# Replacements in a minibinder for a MOSC domain

The target is the MOSC domain of molybdenum cofactor sulfurase from Bombyx mori.

Target sequence: LRLIRQSSNDNRSLKKKKDEDKKLLSLSNQAQYLLINKATVKWLSEKIKDPLFTDDLNHLTDRFRGNLIIEMEQELLEREWHSVIIGNHEFKVEGQCPRCQMVCIDQQTGEKTVEPLRTIAEQFGGKLRFGIYLSYVGTVNKSDDRTLKTYSPIKAI

Starting binder: QEEIDLEMPNFSLSEVLGLPPGEKLYVFARAIVGGVIYDIQREFEQQESGDILLRIEIISKEPDPERERRIADEVVRRL

Predicted complex (target, then binder):
Amino acid sequence: LRLIRQSSNDNRSLKKKKDEDKKLLSLSNQAQYLLINKATVKWLSEKIKDPLFTDDLNHLTDRFRGNLIIEMEQELLEREWHSVIIGNHEFKVEGQCPRCQMVCIDQQTGEKTVEPLRTIAEQFGGKLRFGIYLSYVGTVNKSDDRTLKTYSPIKAI
Amino acid sequence: QEEIDLEMPNFSLSEVLGLPPGEKLYVFARAIVGGVIYDIQREFEQQESGDILLRIEIISKEPDPERERRIADEVVRRL
Repeated sequence: LRLIRQSSNDNRSLKKKKDEDKKLLSLSNQAQYLLINKATVKWLSEKIKDPLFTDDLNHLTDRFRGNLIIEMEQELLEREWHSVIIGNHEFKVEGQCPRCQMVCIDQQTGEKTVEPLRTIAEQFGGKLRFGIYLSYVGTVNKSDDRTLKTYSPIKAI
Repeated sequence: QEEIDLEMPNFSLSEVLGLPPGEKLYVFARAIVGGVIYDIQREFEQQESGDILLRIEIISKEPDPERERRIADEVVRRL
């Protein structure tokens, strides 16, 4: 009957970029996580070909408001995943995140642009989806640890 | 009357007919009027009736309601 769209707040502090290596994320089976792969963001910026984005990848990344930011060695890998293990923690992929004009508004100036939505539509067959939703399953080694550390190794299926 | 330089990528409405009703497809276009760029988001959706609904949103740094109306009219005319 009804399509439900939900945006989550990003729990990371953008003003503490030097502290990102030490950020701990408390994992909950009730929470929804939005994963963004920076390799895919870089690939997207190169398709857009606008210095606004190619010269400041963090700006483009921040527009997608992910709360799990990863760096894989290759773009687009995450779009094929069904599950992913980050460090000791298993997640299930729930789907790709639909995007609207909010990603096209400069967070500092309020200026509206046509990008990144135009290029997303062009590259993905007219579908405005970027980033993947995850739900937390639990630990793979039965640990009670519910914290996720930056730079954890990643394995996916 | 100002000339509309409208650039629309090749697109077949049959691609919309292949979607389940309620699913949306976005195909962007661009117009230039008086040296101003107007980016055009075209959202297509097949209705349960089999009709195709088109929603147009125009994005520009220099909004102009008269130009935007004419652009939207031209987009529809070229369908």

All structures and binding changes here are computed predictions, not experimental observations.

## Step 1: Y26S+D39F+E57N+K61N

On the binder's strands, Y26 makes a backbone hydrogen bond with target G126 and touches L128, D39 touches target V114, and E57 meets target Q101 and salt-bridges to K112. Binder loop residue K61 pairs with target E111. Does the Y26S+D39F+E57N+K61N variant hold the target more tightly?

Prediction: Seemingly not; its grip loosens greatly, and the starting binder remains the parent. No reliable pose emerges. Losing an aromatic contact and both charge pairs may be responsible, but no replacement is isolated.

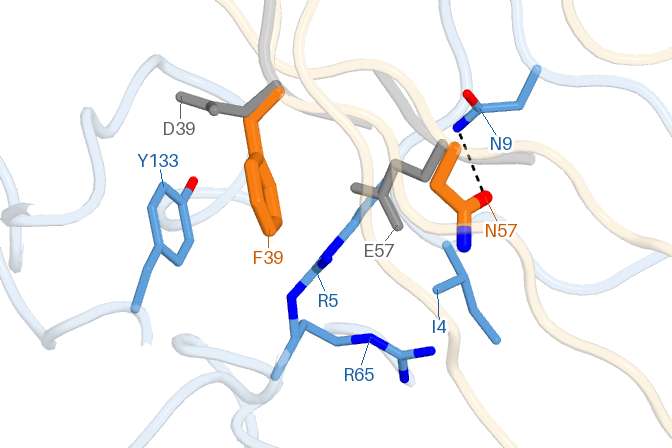
E57N and D39F, with the old binder overlaid on the new pose, old side chains gray, new ones orange, and target I4, R5, N9, R65 and Y133 blue. Only one of the repeated predictions is pictured each time, with dashes for its possible hydrogen bonds; a bond that most other predictions lack is treated as absent in the text.

## Step 2: L25Y+E57I

Binder L25, on strand 2, rests against target G126, while E57, on strand 5, engages target Q101 and K112. Would L25Y+E57I make a stronger or a weaker candidate?

Prediction: Neither; it seems equivalent, so the parent stays. Y25 covers target G125 and G126, and I57 touches target N11 and Q101. Added packing may offset the lost salt bridge, or that bridge may matter little.

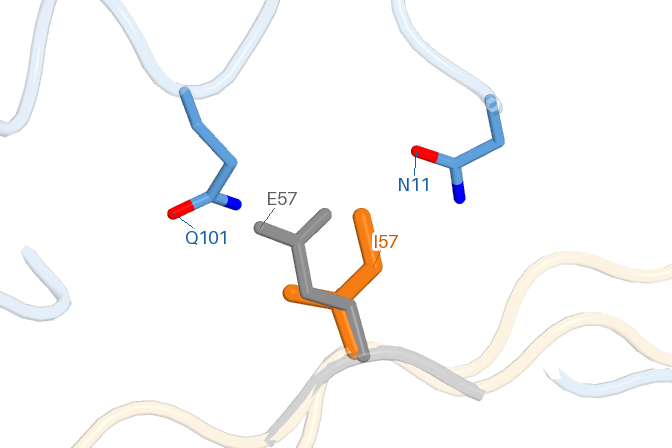
E57I with target N11 and Q101, the old binder overlaid on the new pose.

## Step 3: L25I+I32T+Q41M

Binder L25 touches target G126, I32 on strand 3 has no lasting contact, and Q41 on strand 4 hydrogen-bonds to target Q101. What happens to binding with L25I+I32T+Q41M?

Prediction: Binding probably improves slightly, and this becomes the parent. I25 still touches target G126, T32 stays uninvolved, and M41 lies against target Q101. Binder E23 gains a salt bridge to target R129, E57 a hydrogen bond to target Q101, and I59 contact with target V114. Flexible, nonpolar methionine may help seat the strands, though the credit cannot be divided.

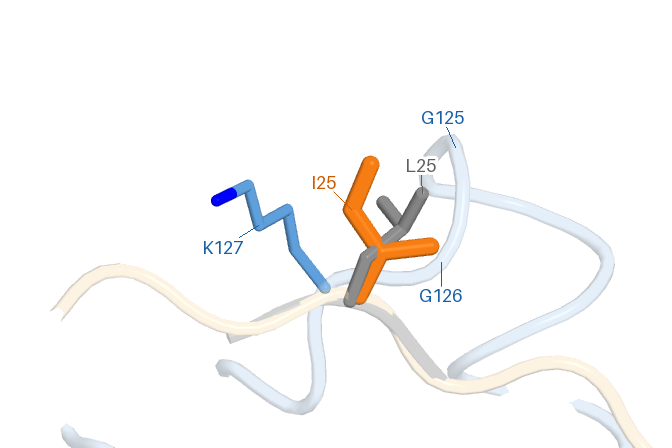
L25I with target G125, G126 and K127, the old binder overlaid on the new pose.

## Step 4: K24W

Binder loop residue K24 sits near target R12, which is also positive. Would K24W strengthen the grip?

Prediction: No, it is expected to weaken it, and the parent stays. W24 lies against target R12 and L14, but binder I25 loses target G126, I59 loses target V114, and E43 approaches the like-charged target D10. The bulky ring may disturb existing packing enough to outweigh the relief from repulsion.

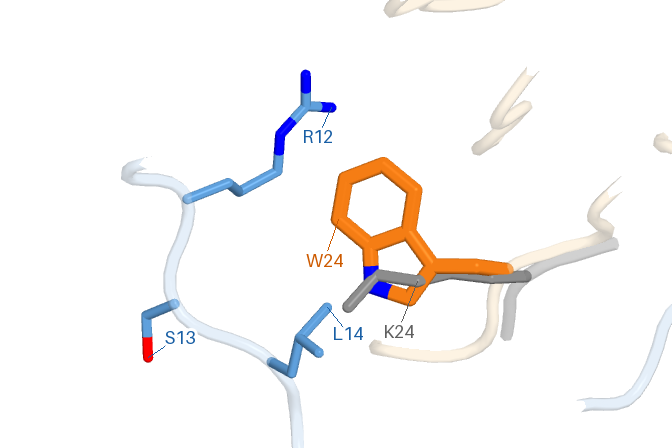
K24W with target R12, S13 and L14.

## Step 5: E57Q

Binder E57 touches and hydrogen-bonds to target Q101, and pairs with target K112. Does the uncharged E57Q variant hold on more tightly?

Prediction: Seemingly not; its grip stays similar, and the parent is kept. Q57 retains only the hydrogen bond. The pose shifts, separating binder E23 from target R129 and I59 from target V114. Together with step 2, this suggests that the charge at position 57 is dispensable.

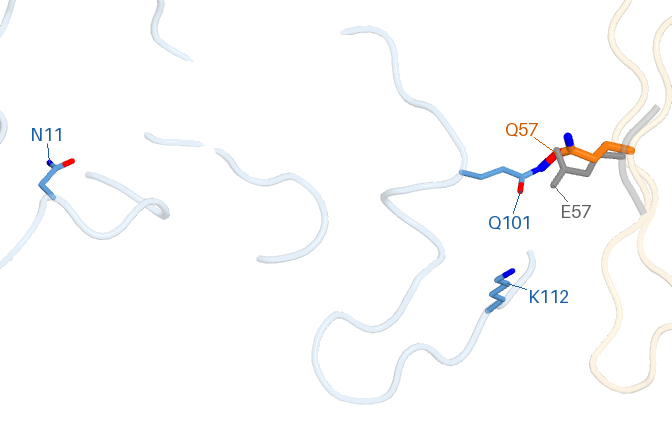
E57Q with target N11, Q101 and K112.

## Step 6: E15N+V27I+A29P+I56L

Binder loop residues E15 and A29, and V27 on strand 2, make no consistent target contact. I56, on strand 5, grazes target S7 and S8. Would E15N+V27I+A29P+I56L make a stronger or a weaker candidate?

Prediction: Stronger, it seems, and it becomes the parent. None of the new residues steadily touches the target. In a shifted pose, target K127 gains contact with binder I25 and loses its bridge to binder E23, while binder R30 nears the like-charged target R118. I27 and P29 might brace their neighbor F28 at the interface, but the contacts do not establish a cause.

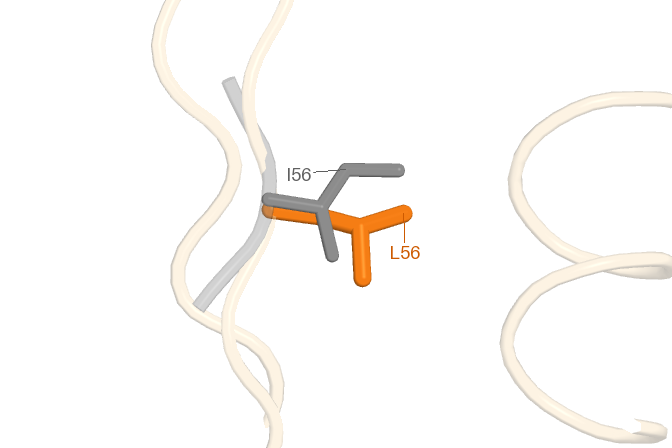
I56L, with no target residue near enough to draw.

## Step 7: F28I+E57Y

Binder loop residue F28 nestles against target V114 and the helical L117, R118 and A121. Binder E57 bonds with target Q101 and K112. What happens to binding with F28I+E57Y?

Prediction: Binding probably deteriorates sharply, so the parent stays. The binder cannot be placed with confidence. Since position 57 tolerates other residues, a plausible cause is that smaller, branched isoleucine cannot cover the patch beneath the ring of F28. Bulky Y57 could also contribute.

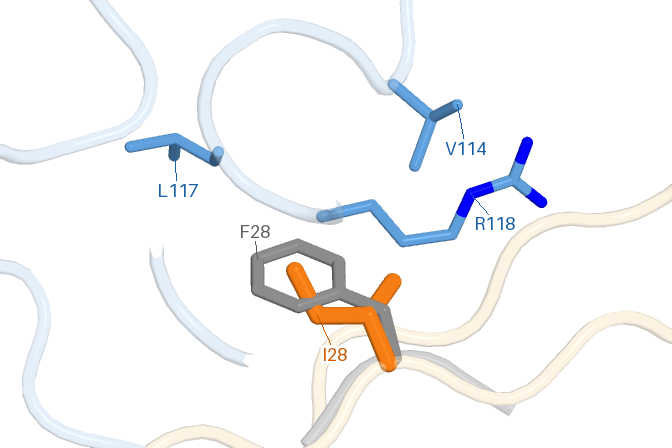
F28I with target V114, L117 and R118, the old binder overlaid on the new pose.

## Step 8: L17K+D73E

Neither binder L17, in a loop, nor D73, in the helix, stays in touch with the target. Would L17K+D73E strengthen the grip?

Prediction: Yes, modelled binding strengthens slightly, and both replacements enter the parent. K17 and E73 also lack steady partners on the target, so contacts do not explain the gain. Glutamate generally suits helices better than aspartate, which might help the binder's fold.

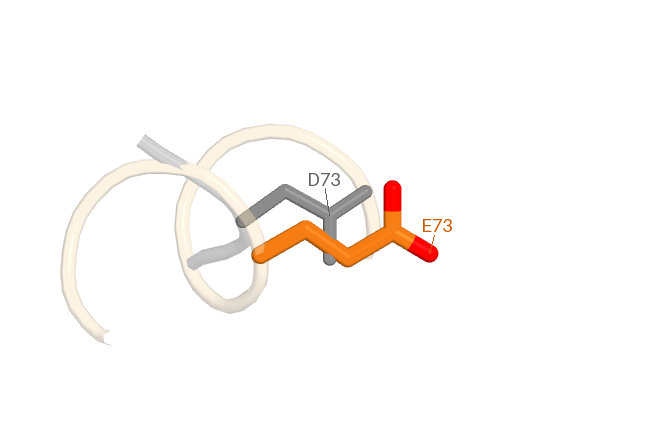
D73E, with no target residue within drawing range.

## Step 9: R30Y+I59T

Binder R30, on strand 3, lies near the like-charged target R118. I59, on strand 5, brushes target Q101 and V114. Does the R30Y+I59T variant hold on more tightly?

Prediction: Seemingly not; its grip loosens greatly, and the parent stays. Y30 finds no lasting partner, and T59 only grazes target K112. Despite gains such as a bridge from binder D39 to target R118, binder I25, M41 and K61 lose target K127, Q101 and E111, respectively. Small, polar threonine may support the interface poorly, though R30Y could share the blame.

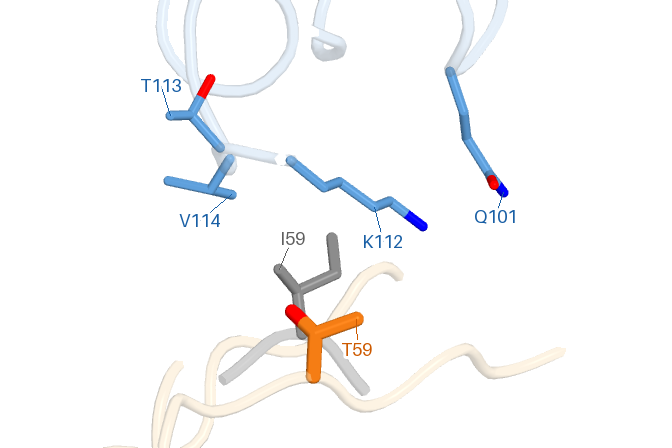
I59T with target Q101, K112, T113 and V114.

## Step 10: T32I+D64S

Binder T32, on strand 3, and D64, in a loop, have no stable target contacts. Would T32I+D64S, which restores the starting isoleucine, make a stronger or a weaker candidate?

Prediction: Neither; it seems equivalent, and the parent is kept. Both positions remain uninvolved. Binder E23 regains its bridge to target K127, which apparently adds little.

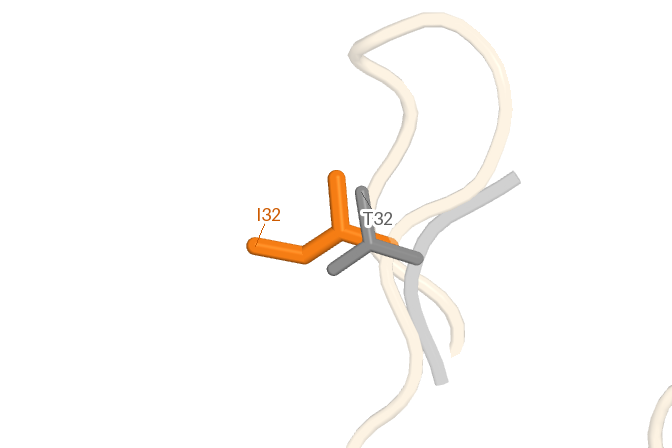
T32I, with no target residue close enough to show.

## Step 11: R42A

Binder R42 follows M41 on strand 4 but has no regular target partner. What happens to binding when the binder carries R42A?

Prediction: Binding probably improves, and this becomes the parent. A42 has no target partner either, but binder I59 gains contact with target K112. The benefit appears indirect: removing a long, positive side chain may let the strands settle against a site rich in lysine and arginine.

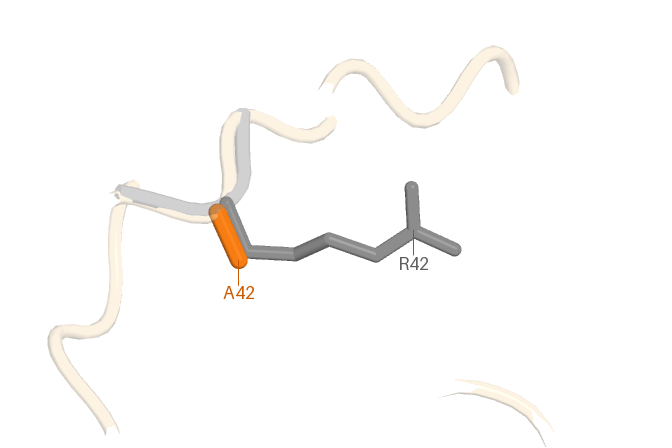
R42A, with no target residue near enough to draw.

## Step 12: E23K+K24Y

In a binder loop, E23 salt-bridges to target R129, and K24 skims target G126 and K127. Would E23K+K24Y strengthen the grip?

Prediction: No, the computed grip is far weaker, and the parent stays. K23 now sits near the positive target R129, and Y24 only brushes target G126. The pose shifts, creating contacts elsewhere but pulling binder I25 from target G126 and I59 from target K112. Turning attraction into repulsion is a likely cause, although step 4 suggests that a ring at position 24 may also hurt.

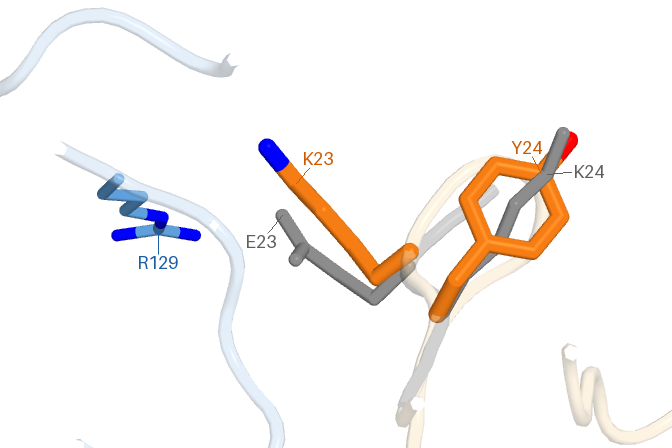
E23K and K24Y with target R129, the old binder overlaid on the new pose.

## Step 13: G18L+M41E+I59Q

Binder loop residue G18 has no persistent contact, M41 rests on target Q101, and I59 on target K112 and T113. Does the G18L+M41E+I59Q variant hold on more tightly?

Prediction: Seemingly not; its grip loosens greatly, and the parent is kept. No dependable pose is found. Making positions 41 and 59 polar may spoil their packing, while replacing glycine could strain the loop.

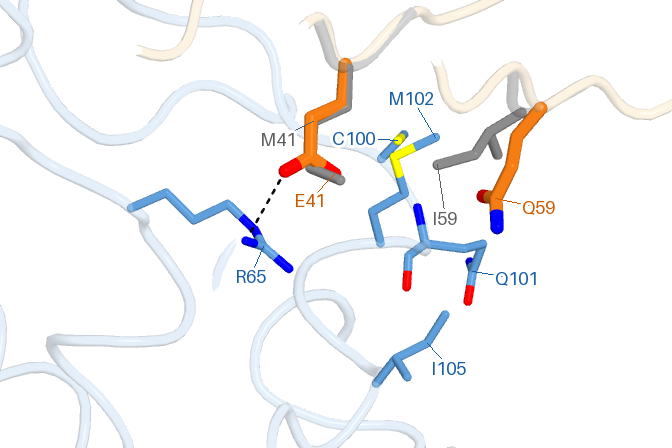
I59Q and M41E with target R65, C100, Q101, M102 and I105, the old binder overlaid on the new pose.

## Step 14: I25A+F28Y+D39V+E57M

Binder I25 touches target G126 and K127, and F28 covers target V114, L117, R118 and A121. D39 meets target V114, and E57 bonds with target Q101 and K112. Would I25A+F28Y+D39V+E57M make a stronger or a weaker candidate?

Prediction: Much weaker, it seems, so the parent stays. The pose is too uncertain to assign contacts. Alanine offers less packing surface, and tyrosine's hydroxyl may suit the largely nonpolar patch poorly, but any of the replacements could contribute.

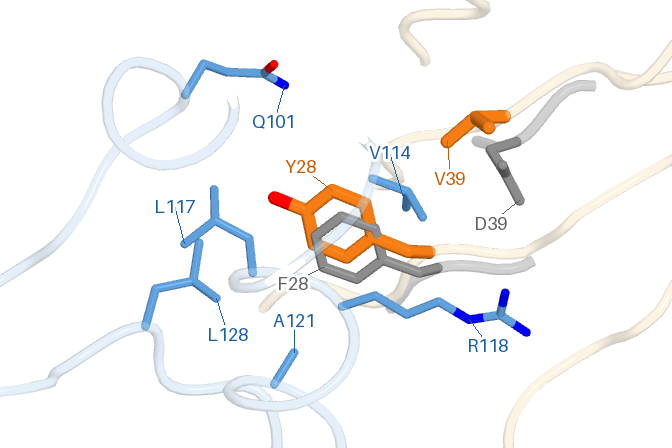
F28Y and D39V with target Q101, V114, L117, R118, A121 and L128.

## The resulting design

The best design carries L25I+I32T+Q41M, E15N+V27I+A29P+I56L, L17K+D73E and R42A, and is predicted to bind far better than the starting binder.

Final sequence: QEEIDLEMPNFSLSNVKGLPPGEKIYIFPRATVGGVIYDIMAEFEQQESGDILLRLEIISKEPDPERERRIAEEVVRRL

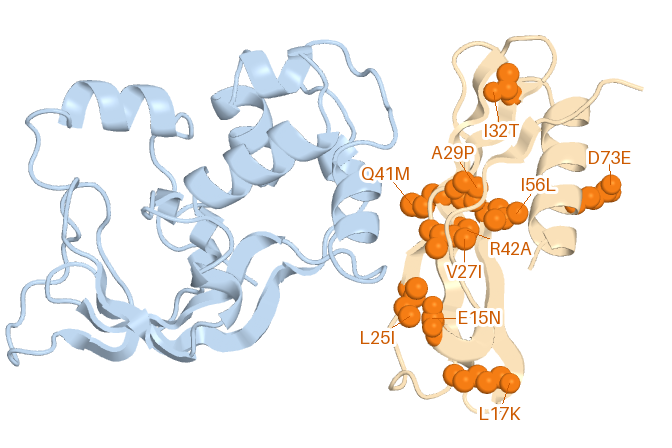
The whole final complex, with the target pale blue, the binder pale orange, and side chains that differ from the start as orange spheres.

## What the predictions favor

The predictions favor keeping the binder's phenylalanine at 28 against target V114, L117, R118 and A121, with binder D39 also touching V114. Binder Y26 supplies a backbone hydrogen bond to target G126 and packing against L128. Sizeable nonpolar side chains suit the surrounding binder positions: I25 by target G126 and K127, M41 by target Q101, and I59 by target K112 and T113.

An acidic residue at binder position 23 complements target R129, whereas position 57 can give up its charge while staying in contact with target Q101. Positions without direct contact matter too, most clearly alanine at 42.

The predictions disfavor tryptophan at binder position 24. They also argue against replacing F28, making position 23 positive, or putting polar residues at 59, though those warnings rest on combined replacements.